Biochemist: The target is a bacterial putative restriction endonuclease domain-containing protein: MTLKTQPQYGFEDYLAAERAGCDVKHEYVNGEVFAMTGASFTHNLIVLNLGSELRARLKGTPCHVLPSDMRVRIEAANAGKYPDLVALCEAPRFHDDRQDVLLNPALIVEVLSASTEAYDRGGKFATYRRLPSLEEYVLVSQHRPLVEVFTRQPDGRWILSETEGLDAEVAFASLGCRVAMREIYDKVDFEQGERGED

The starting nanobody, numbered sequentially along the chain, is: QVQLVESGGGLVQAGGSLRLSCAASGFTEPIVKTHWYRQAPGKEREWVAAINNILQRTHYADSVKGRFTISRDNAKNTVYLQMNSLKPEDTAVYYCNVRTFRGTDPNGGYWGQGTQVTVSS

Predicted starting complex, target first:
Amino acid sequence: MTLKTQPQYGFEDYLAAERAGCDVKHEYVNGEVFAMTGASFTHNLIVLNLGSELRARLKGTPCHVLPSDMRVRIEAANAGKYPDLVALCEAPRFHDDRQDVLLNPALIVEVLSASTEAYDRGGKFATYRRLPSLEEYVLVSQHRPLVEVFTRQPDGRWILSETEGLDAEVAFASLGCRVAMREIYDKVDFEQGERGED
Amino acid sequence: QVQLVESGGGLVQAGGSLRLSCAASGFTEPIVKTHWYRQAPGKEREWVAAINNILQRTHYADSVKGRFTISRDNAKNTVYLQMNSLKPEDTAVYYCNVRTFRGTDPNGGYWGQGTQVTVSS
């Protein structure tokens, strides 16, 4: 569902429409609304695998990991998004008492698809960097065992670390844990993906 | 062998200050994060503060922001919790929890034995 009014269409208008509900989620950026596409089987599998591994490693800590239904508001970019996973290690802050719009994620994960990859690497990351709370941004490939982690440095720079291969482990400094690539990609068939999923 | 030793607890009057220490030894991996938790009698353990050594960021529970400061002395491999303007509700056993990048530990960390802080009114 595409909402029409611009540039007068504010975040509160978007949120009211999104809360009223339909089967298609929308992202909001500075007056514009974008319908989200459905996720592939492989995309969903990777999200659950990584989410489960993080959940296991975060037990007993203050950190939470949340799935893609958690809306995130990026106030400084006038944006609302649904990351594939979010994690945070402080008390959650919310837009309002409904507690369905998170303000302070420390880590955001996006699982790349061919249709969204350029945006996830470019404009979406630029929007997420406007979150003061964001410590790491994670891009997960669907077509080979590759995870890229952008880590915010104390001086404001971002450093890219790549982990490639099923025998490697990816580190998430913001969360204080490592996850095996083999677990992230459990049951993923890269040869089938290459043949048929473009 | 890994050891975590908390110290610095005690009895203090409301409005006073204490500094807790968490001294770490025997770690073969870099320490990534250190947390302080506390547990008052009859209550669940609650998170208080954290320092991420790699990202050089500190985090605080709302109940202690502005009163407590977490810091690290890399030379001594020790994390401190400076507690100012103490209130009776700060009375608890304080525990440090240290995390490394261990992938096989489901709890992801090491716990000290705790140090008692008692704040009299």

Structural biologist: All structures here are computed, and each change in binding is a model's prediction for that variant's interface, not a measurement.

Biochemist: How does the first trial, N52W/L55V/G103Y, compare with the start?

Structural biologist: It ranks far worse, so the start remains the reference. In the nanobody's CDR2, Asn52 originally hydrogen bonds to the backbone of target Ala173, while Leu55 rests against target Glu135, Ala173 and Ser174. Gly103 in CDR3 has no steady contact. The variant cannot be placed reliably, so I can only infer that bulky tryptophan or shorter valine spoils the CDR2 fit.

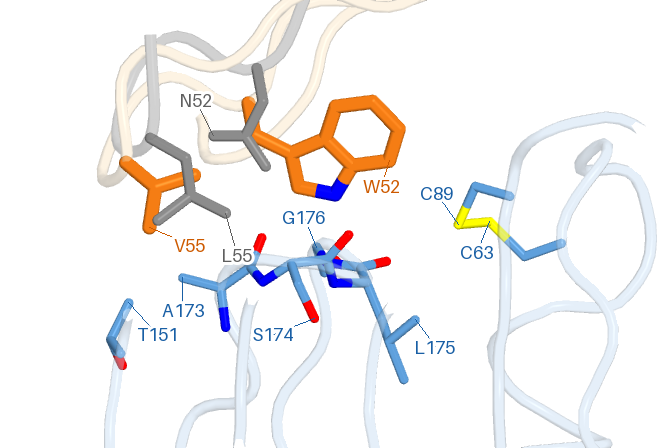
L55V and N52W near target Ala173 and Ser174, with old side chains gray, new ones orange and target residues blue. These views use one predicted model apiece and draw its polar contacts as dashes; the discussion ignores those that don't recur across predictions.

Biochemist: What about E29D/I54L?

Structural biologist: That pair ranks worse and is dropped. Glu29 in CDR1 has no stable partner, whereas Ile54 in CDR2 touches target Ala173. Leucine branches differently and may fit that small residue less well, but the variant's position is uncertain and neither substitution is tested alone.

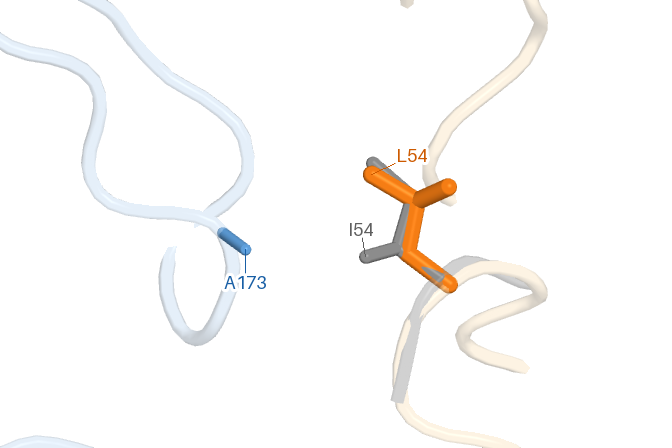
I54L beside target Ala173.

Biochemist: And R99T/G108W, both in CDR3?

Structural biologist: It ranks worse, leaving the reference unchanged. The nanobody's Arg99 hydrogen bonds to the backbones of target Arg57 and Gly176 and leans on target Thr61; Gly108 makes no regular contact. Threonine lacks arginine's reach, and tryptophan may crowd the loop, but no trustworthy complex emerges to distinguish these possibilities.

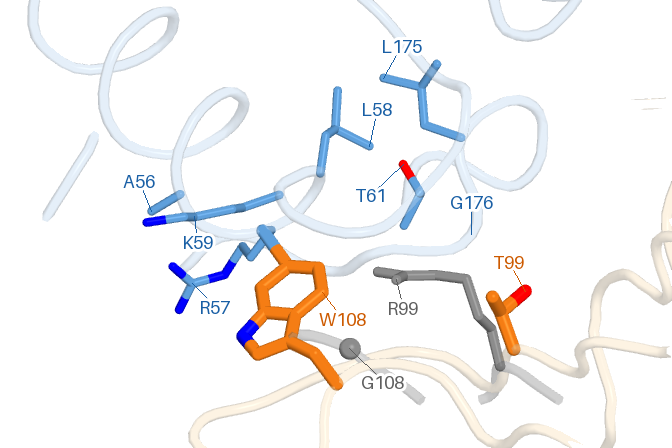
R99T and G108W with target Arg57, Thr61 and Gly176.

Biochemist: What does Q56E/R102D/D105G do?

Structural biologist: This one ranks better and becomes the reference. Arg102 in CDR3 has no steady partner, but aspartate there forms a salt bridge with Arg178 on a target strand. Residue 56 in CDR2 touches target Pro154 before and after, and residue 105 stays uninvolved. The new charge pair is the likeliest explanation, though all three substitutions arrive together.

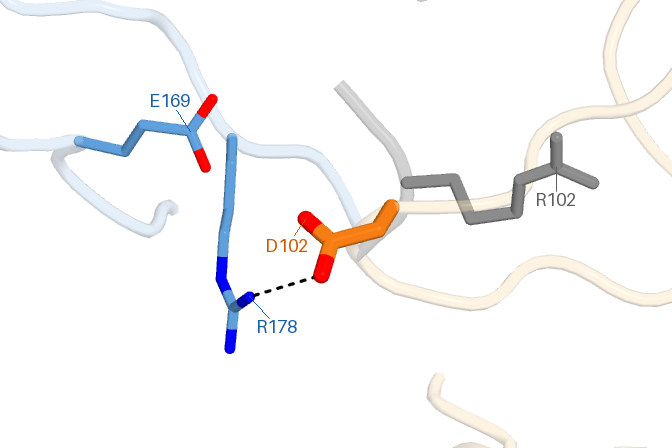
R102D near target Glu169 and Arg178.

Biochemist: Next is N53F/F101Y.

Structural biologist: It ranks better, and both substitutions carry forward. The ring of Phe101 in CDR3 lies across target Ala171, Ala173, Cys177 and Arg178. Tyrosine keeps that footprint and also touches target Gly176. A flat ring plausibly suits a surface made largely of small residues. Position 53 in CDR2 has no consistent contact either way, so any contribution from it is probably indirect.

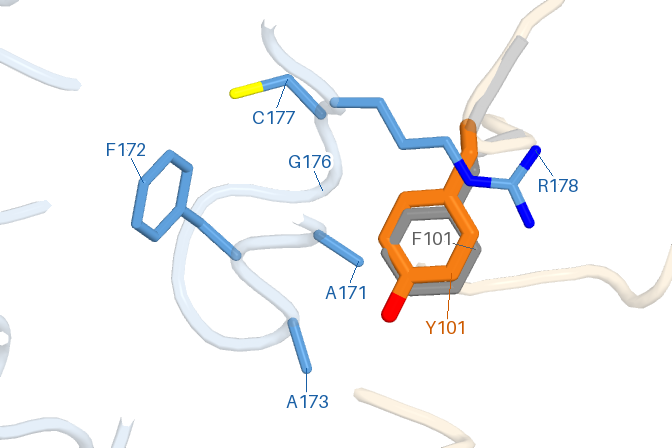
F101Y with target Ala171, Ala173 and Gly176 through Arg178.

Biochemist: How does T34M/R99N fare?

Structural biologist: It ranks better, giving a new reference. The nanobody's Arg99 gives up its hydrogen bond to the target Arg57 backbone and its contact with target Thr61, and asparagine finds no steady replacement. Residue 34 in CDR1 stays out of the interface. Elsewhere, the backbone of framework Tyr60 gains a hydrogen bond to target Glu90. The nanobody may settle differently, but the substituted residues' own contacts don't explain the gain.

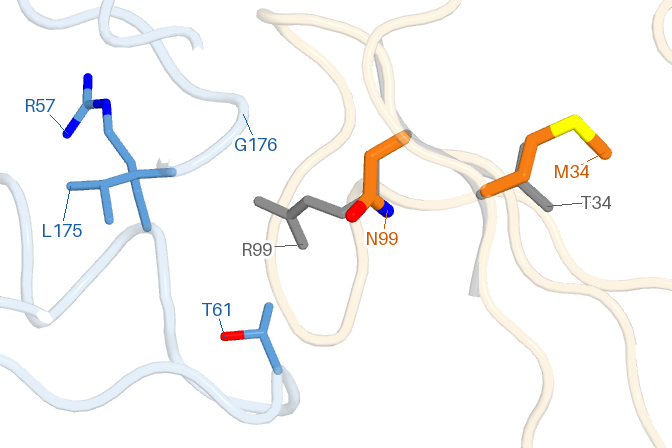
R99N and T34M with target Arg57, Thr61 and Gly176.

Biochemist: What happens with N52M/Y101W?

Structural biologist: The variant ranks far worse and is set aside. Methionine cannot reproduce the Asn52 side chain's hydrogen bonding at target Ala173, and tryptophan may be too wide for the patch that Tyr101 covers. Both are inferences, because the prediction settles on no dependable arrangement.

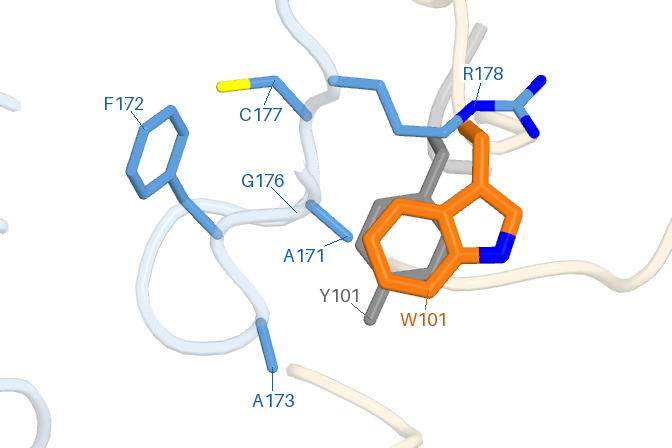
Y101W with target Ala171, Ala173 and Gly176 through Arg178.

Biochemist: And F53P/I54V/T104R?

Structural biologist: Far worse is how it ranks, so none is kept. In the reference, Thr104 in CDR3 hydrogen bonds to the backbone of target Gly176 and touches target Cys177. Arginine instead lies against the target's Arg57, bringing two positive charges together. Valine at 54 only grazes target Ala173, and the bond from nanobody Tyr60 to target Glu90 disappears. Proline at 53 makes no steady contact, though it could distort CDR2.

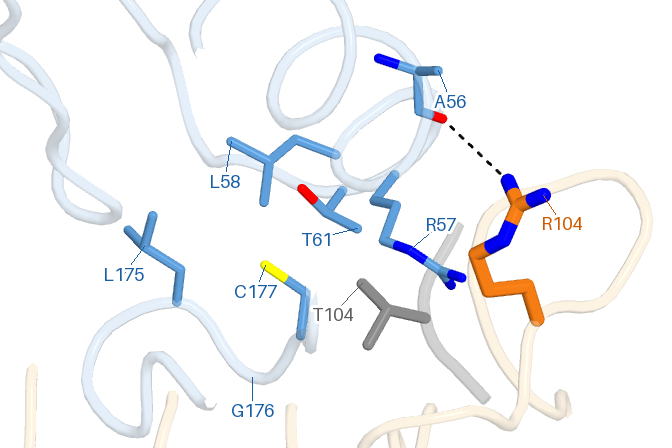
T104R near target Arg57, Gly176 and Cys177.

Biochemist: Where does P30I/D102E land?

Structural biologist: It ranks better and takes over as the reference. The nanobody's Asp102 pairs with target Arg178 but also sits near the negative charge of target Glu169. Glutamate, one carbon longer, keeps the salt bridge without that close approach, which may ease repulsion. Nanobody Asn99 now touches target Gly176 and hydrogen bonds to its backbone, and Lys33 in CDR1 gains contact with target Leu175. Residue 30 has no steady contact before or after, but may share the credit.

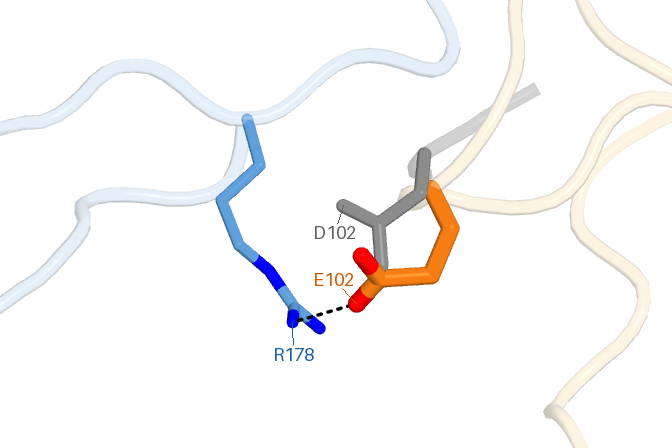
D102E beside target Arg178.

Biochemist: What comes of N52L/P106Q?

Structural biologist: It ranks far worse, and the reference stands. Leucine is close to Asn52 in size but lacks the amide for hydrogen bonding to target Ala173. Pro106 in CDR3 rests on target Gly60, and glutamine would remove its rigid ring. Either could matter; the variant's placement is too uncertain to tell.

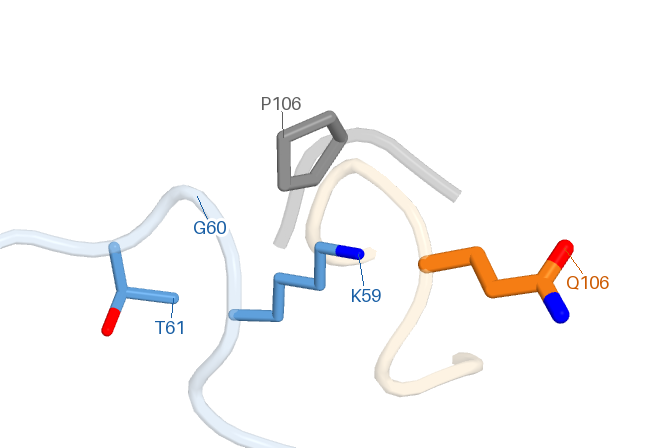
P106Q, laid onto the earlier design's pose, near target Lys59, Gly60 and Thr61.

Biochemist: How about N99R/Y101F, which restores two starting residues?

Structural biologist: That ranks far worse and is not retained. Nanobody Arg99 returns to the target's Arg57 backbone and Thr61, and neither it nor Phe101 touches target Gly176. Framework Tyr37 gains a hydrogen bond to the target Gly60 backbone. However, nanobody Lys33 loses target Leu175, Pro106 leaves target Gly60, and framework Lys65 loses a salt bridge with target Glu90. The changes spread well beyond the two substitutions, suggesting a shifted fit.

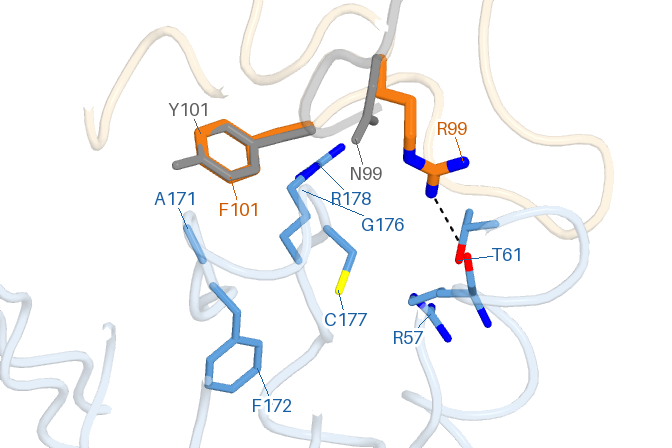
Y101F and N99R with target Arg57, Thr61, Gly176 and Arg178.

Biochemist: And N99R/T104S?

Structural biologist: This ranks worse, so Asn99 and Thr104 stay. Arginine again trades target Gly176 for target Arg57 and Thr61. Thr104 only brushes the target in this reference, while serine sits against target Arg57. Nanobody His35 gains contact with target Pro62, but Lys33 and Pro106 lose the same contacts as in the previous trial. That repetition suggests arginine at 99 favors a less suitable seating.

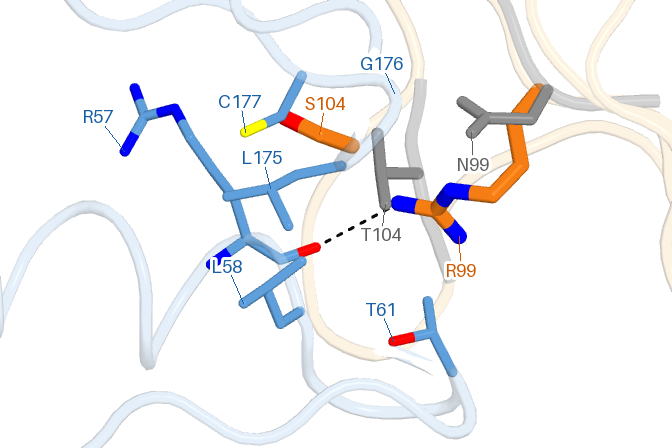
T104S and N99R near target Arg57, Thr61 and Gly176.

Biochemist: What is the result for Y101F/P106R?

Structural biologist: It ranks worse, and we keep the reference. Phenylalanine covers the same target residues as Tyr101, including Gly176, so the contacts reveal no specific job for the hydroxyl. Arginine at 106 loses proline's contact with target Gly60. Nanobody His35 meets target Pro62, and Gly105 forms a backbone hydrogen bond with target Arg57, but Asn99 releases target Gly176 and Lys33 releases target Leu175. Without proline, CDR3 may rearrange.

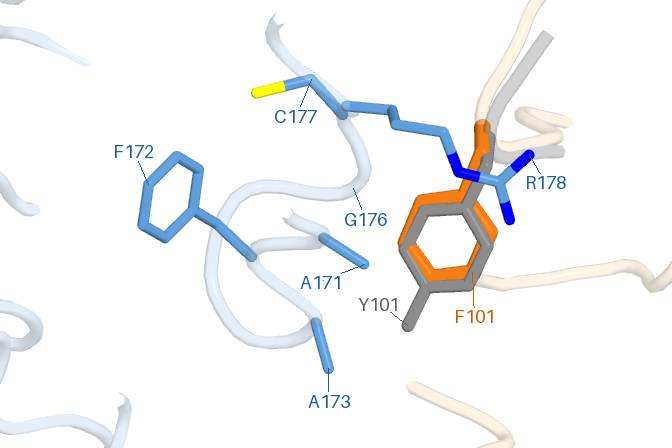
Y101F with target Ala171, Ala173 and Gly176 through Arg178.

Biochemist: What about Y101L/E102R?

Structural biologist: The pair ranks far worse and is discarded. Leucine removes the nanobody's broad aromatic face at 101, and arginine replaces the acid that pairs with target Arg178. Poorer coverage and charge repulsion are reasonable guesses, though there is no reliable complex to inspect.

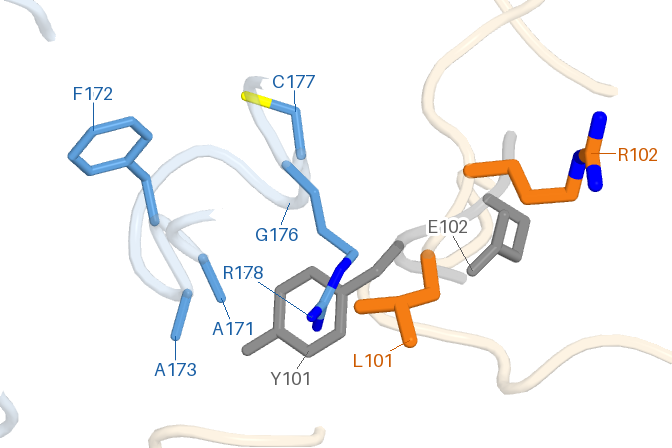
Y101L and E102R near target Ala171, Ala173 and Arg178.

Biochemist: How does N52Q/L55M/T104S compare?

Structural biologist: It ranks far worse, so nothing carries forward. Glutamine keeps the amide of Asn52 but may overshoot the target Ala173 backbone. Methionine replaces Leu55's branched shape against target Glu135, Ala173 and Ser174, and serine trims the lightly engaged Thr104. The variant's position is unresolved, so its contacts cannot single out a cause.

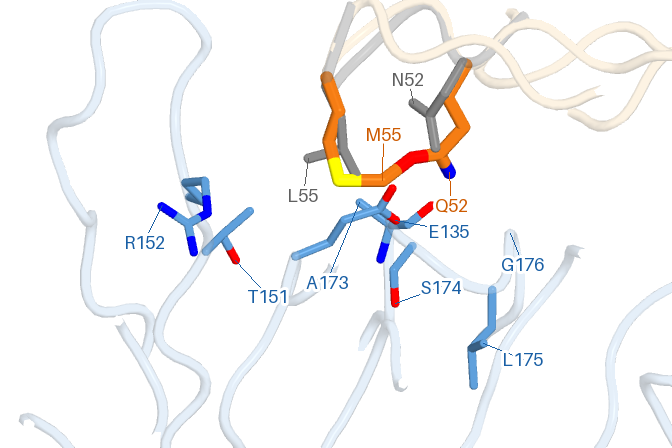
L55M and N52Q, laid onto the earlier design's pose, near target Glu135, Ala173 and Ser174.

Biochemist: And R57G/T104V?

Structural biologist: It ranks worse, leaving the reference in place. The nanobody's own Arg57, in CDR2, forms a salt bridge with target Glu135 and a hydrogen bond to the target Pro132 backbone, despite lying near positive target Arg152. Glycine loses all of this. Valine at 104 touches target Arg57 and Cys177, while nanobody Asn99 loses its hold on target Gly176. The missing polar contacts probably outweigh the added packing.

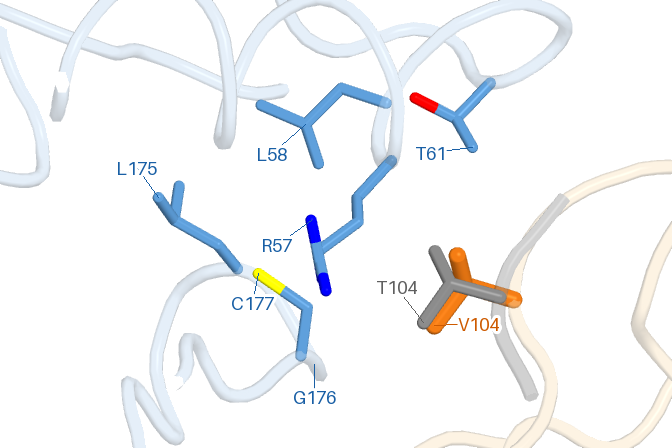
T104V near target Arg57, Gly176 and Cys177.

Biochemist: Which design is best overall?

Structural biologist: The one reached with P30I/D102E. It ranks far better than the start, has a confidently predicted interface, and carries P30I/T34M/N53F/Q56E/R99N/F101Y/R102E/D105G: QVQLVESGGGLVQAGGSLRLSCAASGFTEIIVKMHWYRQAPGKEREWVAAINFILERTHYADSVKGRFTISRDNAKNTVYLQMNSLKPEDTAVYYCNVNTYEGTGPNGGYWGQGTQVTVSS

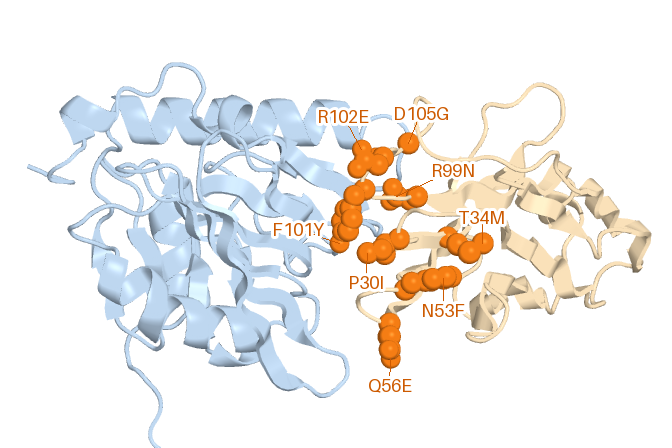
The final complex, with the target pale blue, the nanobody pale orange and side chains that differ from the start as orange spheres.

Biochemist: So what does this target want from a binder?

Structural biologist: The predictions favor close coverage of the target's stretch from Ala171 to Arg178. In CDR3, that means an aromatic ring at 101, preferably tyrosine, an acid at 102 for target Arg178, preferably glutamate, and asparagine at 99 for the target Gly176 backbone. Nanobody Lys33 and Asn52 add hydrogen bonds to the backbones of target Ser174 and Ala173, with hydrophobic Val32, Ile54 and Leu55 alongside.

The target's acids favor positive or polar partners: nanobody Arg57 and His59 at Glu135, and His59, Lys65 and the Tyr60 backbone at Glu90. Nanobody Trp47 and Pro106 supply rings against target Pro62 and Gly60.

The predictions disfavor replacing Asn52, since every variant doing so ranks far worse. They also argue against arginine at 99, 102 or 104, and against giving up the nanobody's Ile54, Leu55, Arg57 or Pro106. Because substitutions always come in groups, these preferences are inferences, firmest where the same pattern recurs.